The most distinctive residue of this site was a helical glutamate, held between two arginines of the starting antibody Fv. It belonged to the target, an HTH araC/xylS-type domain-containing protein from Actinomycetes.

Target sequence: MSPLQWLLHQRVERARELLETTELPMDQVARACGLGTADSLRAHMVRRTGLTPSAYRATFTRLATTPGPR

Starting Fv: VH: EVQLVESGGGLVQPGGSLRLSCAASGFPLYKYFIHWVRQAPGQGLEWVAYILDLIGLTSYADSVKGRFTISADTSKNTAYLQMNSLRAEDTAVYYCARFTRVRLPGGRREYKGYWGQGTLVTVSS VL: DIQMTQSPSSLSASVGDRVTITCRASQSIGDKLAWYQQKPGKAPKLLIYSASNLQSGVPSRFSGSRSGTDFTLTISSLQPEDFATYYCQQNYSRNQRKTFGQGTKVEIK

Structure prediction before any mutation:
Amino acid sequence: MSPLQWLLHQRVERARELLETTELPMDQVARACGLGTADSLRAHMVRRTGLTPSAYRATFTRLATTPGPR
Amino acid sequence: EVQLVESGGGLVQPGGSLRLSCAASGFPLYKYFIHWVRQAPGQGLEWVAYILDLIGLTSYADSVKGRFTISADTSKNTAYLQMNSLRAEDTAVYYCARFTRVRLPGGRREYKGYWGQGTLVTVSS
Amino acid sequence: DIQMTQSPSSLSASVGDRVTITCRASQSIGDKLAWYQQKPGKAPKLLIYSASNLQSGVPSRFSGSRSGTDFTLTISSLQPEDFATYYCQQNYSRNQRKTFGQGTKVEIK
């Protein structure tokens, strides 16, 4: 994995954490994880998880006995 | 390795002020929720406040709202709890903590707490 | 806020006993519950995360389970080092306000 790919991986992992554990608006999630803008957050989330940030977060607003998306 | 070290506790009179510090190492403090949790002698754990410094987000328990202010200094990788108008019921060991999600292989989530050793605040005449 | 009701508040037990501590959440929190052990003068130590997963380095005699909003910490065979106070903590709140149970003190009989 290249240094840039590693950095993007870390930023997306941080974004996933914020989406799972907070109600922050998407522009603040993007800033807090280092992806800059909500558009950049969307592009990276779709590329890495197959879901938009809002769709990703929605899977964690339901109460379930199983883990959310991988 | 994630470490948190509290300092600044001591003896103070009612109505007085004290500032606690939470020095973090092993991670950039400003990107994470940093919490203060206190424990009065012989009693349970009580959440006090948090900060997410990167976006200026703070929250306080009702018992301390208006008297305590949480802040952070990125250059020192340190969070602070400014305690004003102290009361006897504020006597406690104060812990700083990071509660975080870690995603494990297989998609499992681990929700871990990292705690400092605590610093004692005694509010007494 | 989500209330965590922990019982019993204290119990007396002998080495080798099976000990069970319960925690009930005031609303559904999924599996987002942690169990901590605390000894006098020390910070809380994580035992169980996500209701049932054992933290690294914690002896296998500790286990956790969930049934709806009821959560259980079990020590299958109590050891001398297990006399401590135990707390549950919810990690469900998306506003990041943490809530703890009131604690269970496990004392030597």

All structures and binding outcomes here were predicted by computer rather than measured. Binder residues carry a VH or VL label, unlabelled residues are the target's, and numbering is sequential along each chain. Each trial was built on the best design so far, the incumbent, and compared with it.

## Trial 1: VH T100I

VH T100, in CDR-H3, only grazed E17. When introduced into this binder, VH T100I improved predicted binding, and the variant became the incumbent. The isoleucine touched E17 just as lightly, so the contacts did not explain the gain. A larger, nonpolar side chain may have steadied the loop.

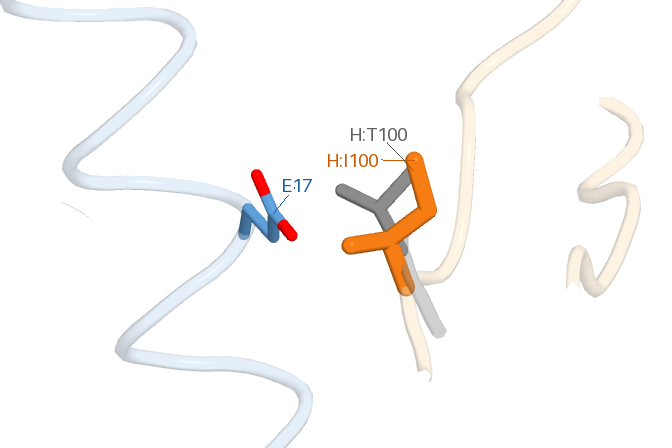
VH T100I beside E17, with the old side chain gray, the new one orange and target residues blue. Dashes in these pictures mark polar contacts in a single prediction; the text counts only contacts that most of the models share.

## Trial 2: VH R101K

VH R101, next along CDR-H3, rested against T21. With VH R101K, recognition was predicted to deteriorate sharply. The lysine packed against E20 and formed a salt bridge with it. VH R103 also paired with E20, while VH R109 lost its hydrogen bond to Y56. Positive charge alone seemed insufficient, perhaps because lysine lacks arginine's broad, flat guanidinium group.

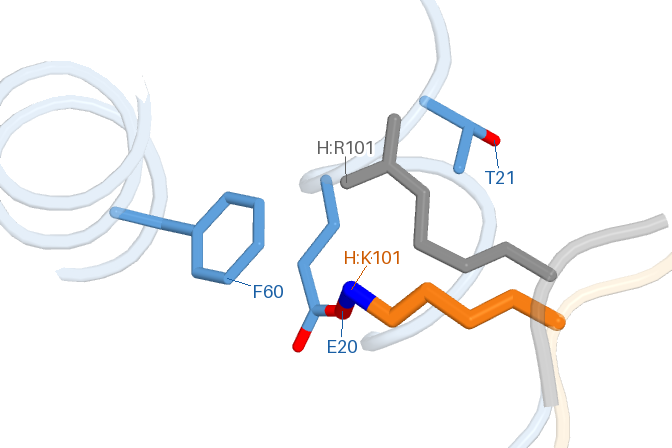
VH R101K with E20, T21 and F60.

## Trial 3: VL S28M

In the incumbent, VL S28 of CDR-L1 had no lasting contact with the target. Benchmarked against that design, the VL S28M variant ranked lower for predicted binding. The methionine reached P67 and VH R109 gained packing against E20, but VL Q96 lost its packing against T22. The new peripheral contact may have cost a more useful central one.

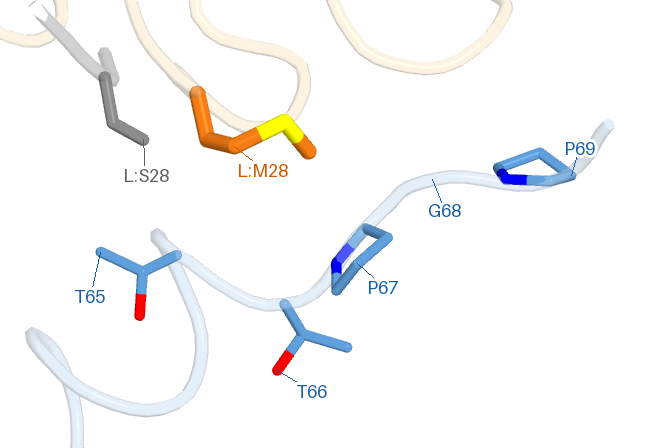
VL S28M beside the target stretch from T65 to P69.

## Trial 4: VL G30T

VL G30, also in CDR-L1, brushed A64 and T65. Given VL G30T, the variant was expected to fall far short of the incumbent. The threonine did pack against A64, so the cost may have lain in the loop's shape, since glycine permits backbone angles that threonine resists.

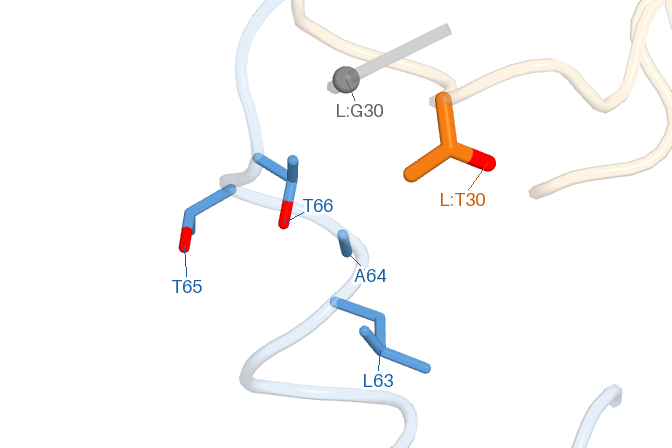
VL G30T with L63, A64, T65 and T66.

## Trial 5: VH R101E

VH R101E reversed the charge of the CDR-H3 arginine lying against T21. With this change, the binder was modelled to bind far less avidly. No reliable pose emerged, but repulsion from the nearby E17 and E20 was a plausible cause.

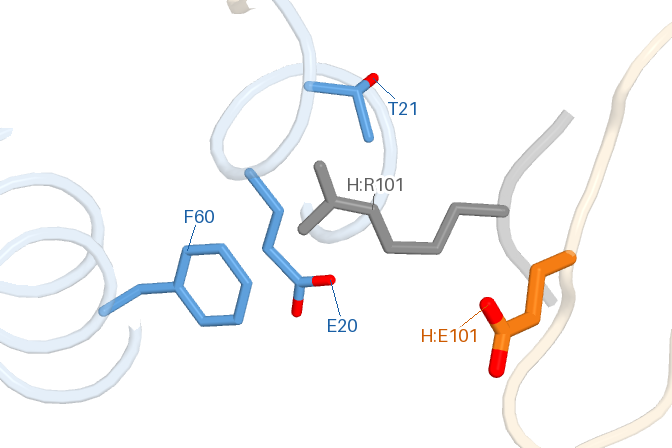
VH R101E with E20, T21 and F60.

## Trial 6: VH K31D

VH K31, in CDR-H1, hydrogen-bonded to R14 through its backbone. VH K31D appeared highly detrimental to predicted binding, and the Fv could not be placed with confidence. The old contact did not account for this, because aspartate keeps the same backbone and might even have attracted R14.

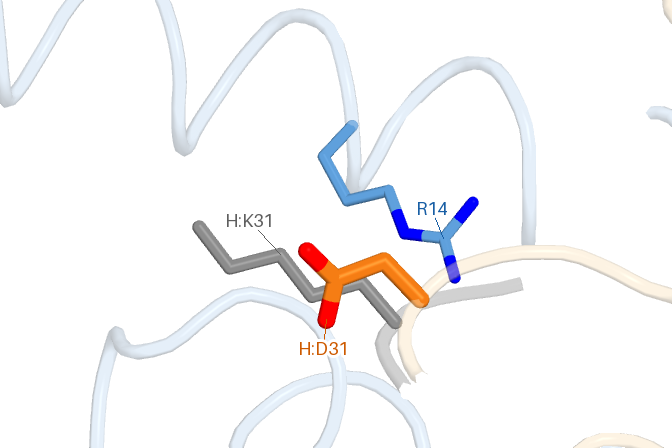
VH K31D beside R14.

## Trial 7: VL Q96N

VL Q96, in CDR-L3, hydrogen-bonded to the backbone of T21 and leaned on T22. Once introduced, VL Q96N severely impaired predicted binding and left the pose uncertain. Asparagine offers the same amide on a side chain one carbon shorter, so reach probably mattered.

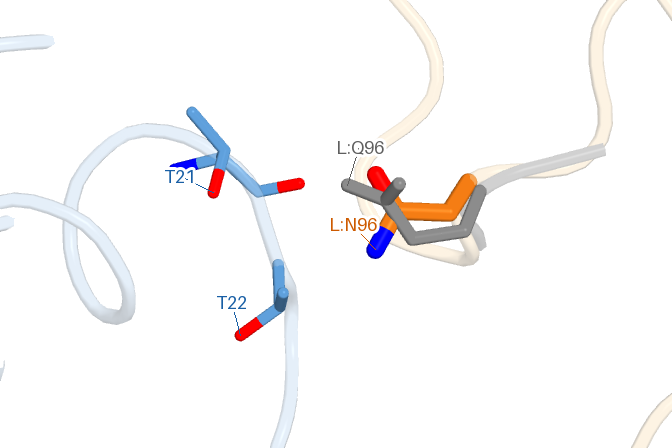
VL Q96N with T21 and T22, the variant laid onto the earlier design's pose.

## Trial 8: VH F33M and VH L54F

VH F33 in CDR-H1 sat against T22, and VH L54 in CDR-H2 against A32. With VH F33M and VH L54F made together, recognition was predicted to deteriorate greatly. No dependable pose was found. Losing one flat ring or crowding in another could have spoiled the fit, and this trial could not separate the two.

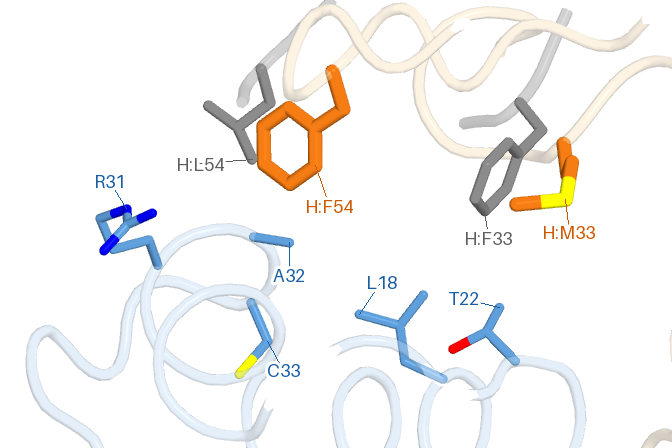
VH F33M and VH L54F with L18, T22, R31, A32 and C33.

## Trial 9: VH R109P and VL R94Y

VH R109, in CDR-H3, formed a salt bridge with E20, hydrogen-bonded to Y56 and lay against F60. VL R94, in CDR-L3, ran along T21 to E23 and hydrogen-bonded to the target backbone at E20 and E23. Against the incumbent, the variant with VH R109P and VL R94Y ranked far lower for predicted binding. It had no trustworthy pose. Two well-connected arginines had gone at once, and proline may also have distorted CDR-H3.

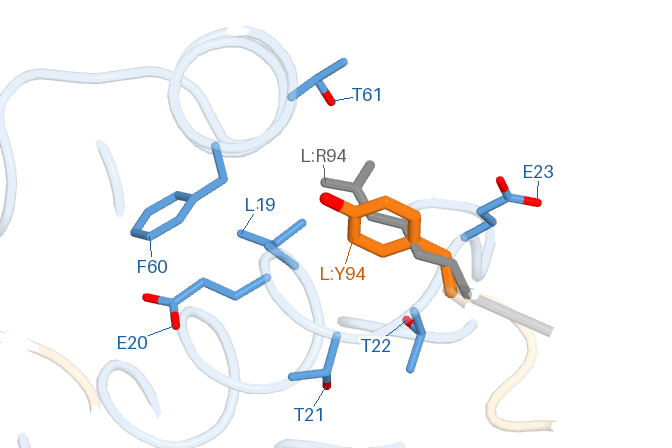
VL R94Y with L19 to E23, F60 and T61.

## Trial 10: VH Y32L and VL S28N

VH Y32, in CDR-H1, packed against R14, while VL S28 still lacked a steady partner. Given VH Y32L and VL S28N, the variant was expected to surpass the incumbent in binding, and both changes were carried forward. The leucine only skimmed R14, as the asparagine did L63, but VH R101 gained a salt bridge with E13. The benefit may therefore have been indirect, and neither change could be credited alone.

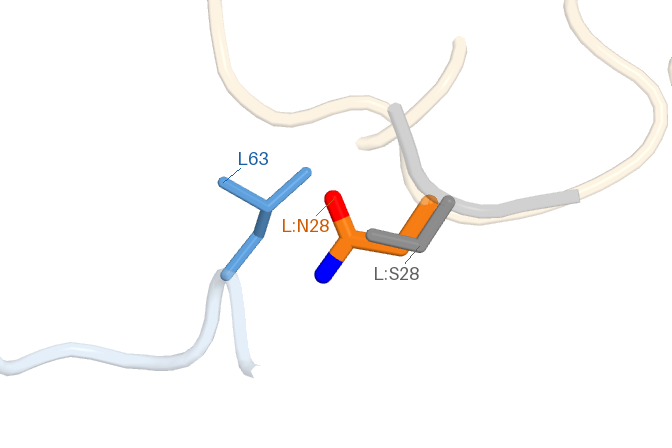
VL S28N beside L63, with the old binder laid onto the new pose.

## Trial 11: VH Y111N

VH Y111, in CDR-H3, made only glancing contact with T21. With VH Y111N, the binder was predicted to hold the target much less avidly, and its placement became unreliable. So slight a contact hardly explained the loss. The tyrosine may instead have supported the loop itself.

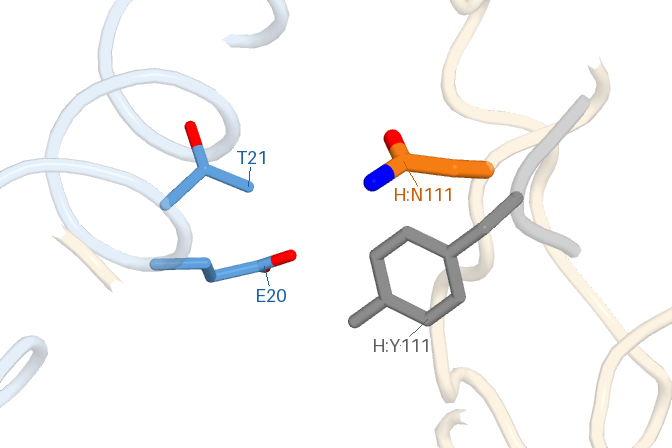
VH Y111N with E20 and T21.

## Trial 12: VH R101K and VL R94Y

By now VH R101 bridged E13 and E20, packed against E17 and E20, and hydrogen-bonded to E17 through its backbone. VL R94 lay along T21 to E23 and also hydrogen-bonded to T61. Together, VH R101K and VL R94Y appeared very damaging to computed binding. No convincing pose resulted. The lysine had already been costly alone, so the tyrosine's share remained unknown.

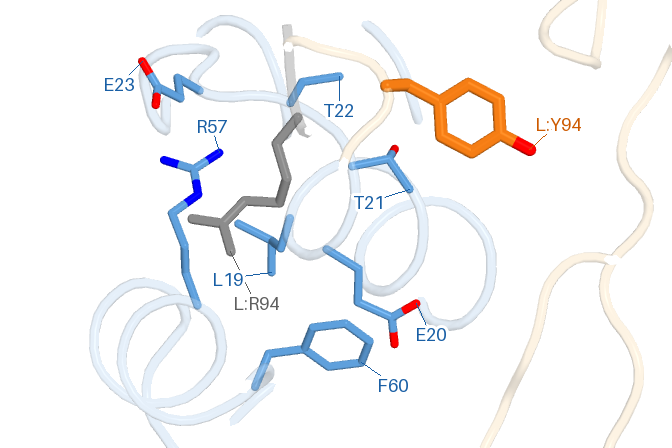
VL R94Y with L19 to E23, R57 and F60.

## Trial 13: VH R101S and VL N28R

VH R101S shortened the residue spanning E13, E17 and E20, while VL N28R lengthened one that grazed L63. Introduced together, they greatly impaired predicted binding. The pose shifted, with the serine hydrogen-bonding to E17 and the new arginine resting on P67. VH R109 left Y56 and F60 and packed against E17 and E20. Loss of the VH R101 salt bridges was a likely contributor, though it was not isolated.

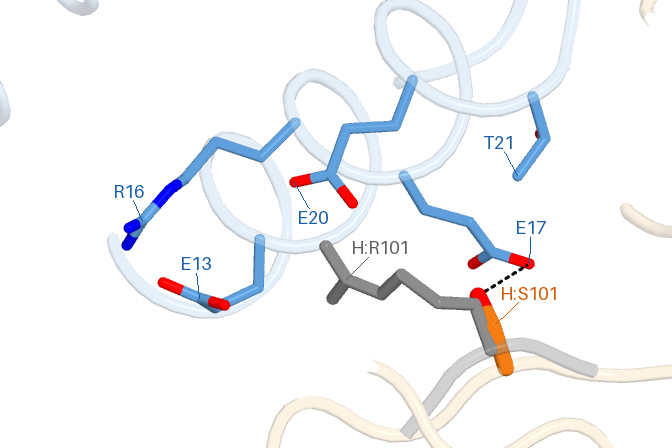
VH R101S with E13, R16, E17, E20 and T21.

## Trial 14: VH F33M

VH F33M, this time alone, replaced the CDR-H1 ring lying against T22. Recognition was predicted to deteriorate steeply, and no pose could be assigned with confidence. Flexible methionine apparently could not stand in for a rigid aromatic surface. This change could have sufficed to cause the result in trial 8, leaving the effect of VH L54F unresolved.

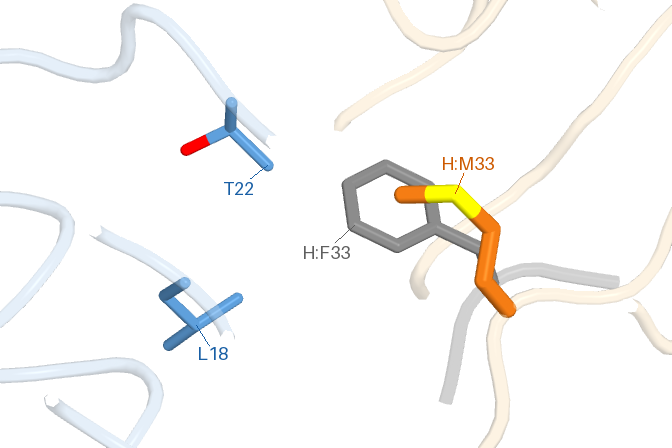
VH F33M with L18 and T22, the variant laid onto the earlier design's pose.

## Trial 15: VH R109F and VL Y92L

VH R109 engaged E20, Y56, F60 and now the backbone of P69, while VL Y92 in CDR-L3 rested on L63. Benchmarked against the incumbent, the variant with VH R109F and VL Y92L ranked much lower for modelled binding. The phenylalanine packed against E20 and F60 without the polar bonds, and the leucine found no steady partner. VH I55, VH R101 and VH R103 each lost a contact too. Packing alone seemed a poor substitute for arginine, although either change could have been responsible.

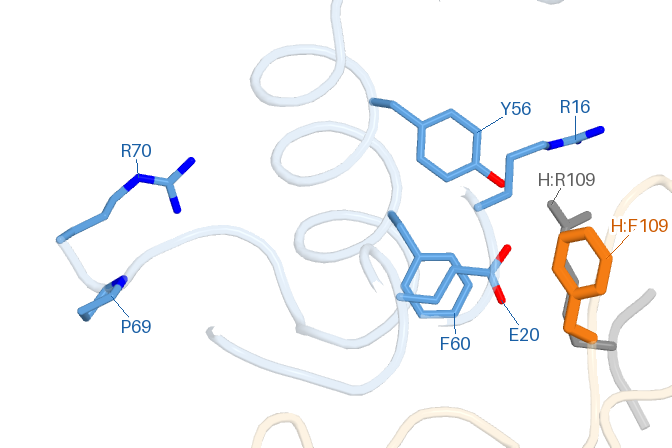
VH R109F with R16, E20, Y56, F60, P69 and R70.

## Trial 16: VH G106S and VH R109I

In CDR-H3, VH G106 lightly touched R70, and VH R109 held its network around E20. Given VH G106S and VH R109I, binding was expected to fall far below the incumbent's. The serine made no lasting contact and the isoleucine scarcely reached E20. VH R103 lost its packing against R16 and R70, and VL R94 its hydrogen bond to the T22 backbone. The missing salt bridge, a less flexible loop or both may have been to blame.

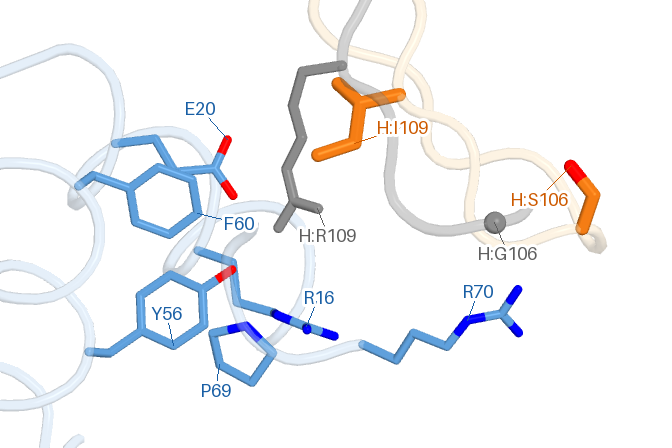
VH G106S and VH R109I with R16, E20, Y56, F60, P69 and R70.

## Trial 17: VH Y111H

VH Y111H put a smaller, more polar ring at the CDR-H3 position that brushed T21. It appeared strongly detrimental to predicted binding. The histidine had no stable target contact. Although VL Q96 gained a hydrogen bond to T21, VH R101 lost its bonds to E13 and E17, and VH R103 its packing against R70. As with asparagine, this suggested that the tyrosine helped position the loop's arginines.

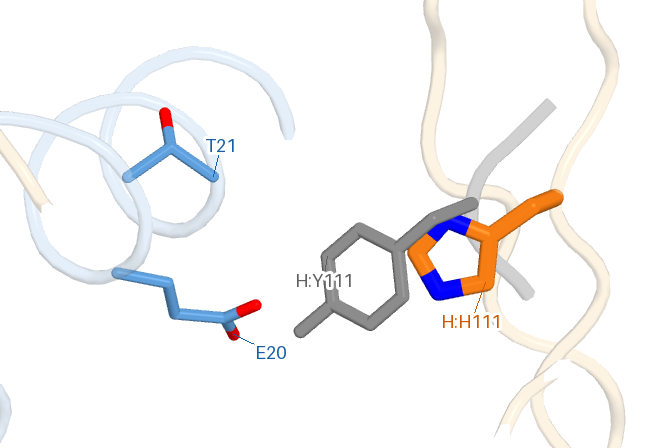
VH Y111H with E20 and T21.

## The final design

The best design came from trial 10 and carried VH Y32L, VH T100I and VL S28N. It ranked far above the start for predicted binding, and its interface was modelled with confidence.

Final Fv: VH: EVQLVESGGGLVQPGGSLRLSCAASGFPLYKLFIHWVRQAPGQGLEWVAYILDLIGLTSYADSVKGRFTISADTSKNTAYLQMNSLRAEDTAVYYCARFIRVRLPGGRREYKGYWGQGTLVTVSS VL: DIQMTQSPSSLSASVGDRVTITCRASQNIGDKLAWYQQKPGKAPKLLIYSASNLQSGVPSRFSGSRSGTDFTLTISSLQPEDFATYYCQQNYSRNQRKTFGQGTKVEIK

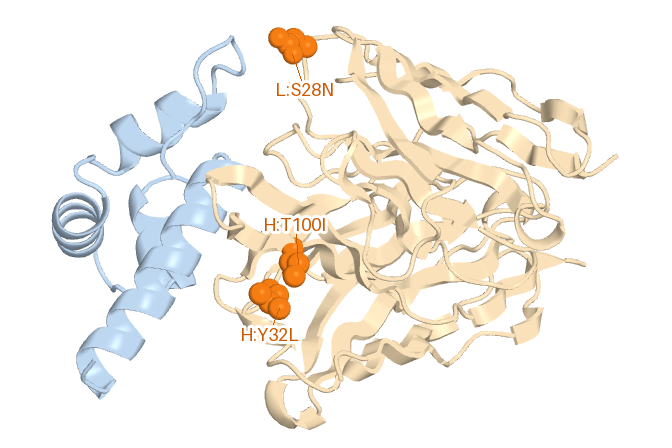
The final complex, with the target pale blue, the binder pale orange and the side chains that differ from the start as orange spheres.

## What this target wanted

The predictions favored CDR-H3 arginines facing the acidic E13, E17 and E20. The evidence was clearest at VH R101, where even lysine fell short. VH R109, spanning E20, Y56 and F60, was only replaced alongside other changes, and VH R103, paired with E13, was never varied.

Around T21 to E23, the predictions favored an aromatic ring at VH F33 and a full-length amide at VL Q96. VL R94 probably helped there too, though it was never tested alone. VH L54 and VH I55 supplied aliphatic packing near A32.

The predicted gains came from changes that left only light contacts with the target. Yet light contact did not make a position safe to change, as VH Y111 and VL G30 showed. The predictions argued against replacing those two, against acidic residues at VH K31 or VH R101, and against reaching for P67 at the expense of the central contacts.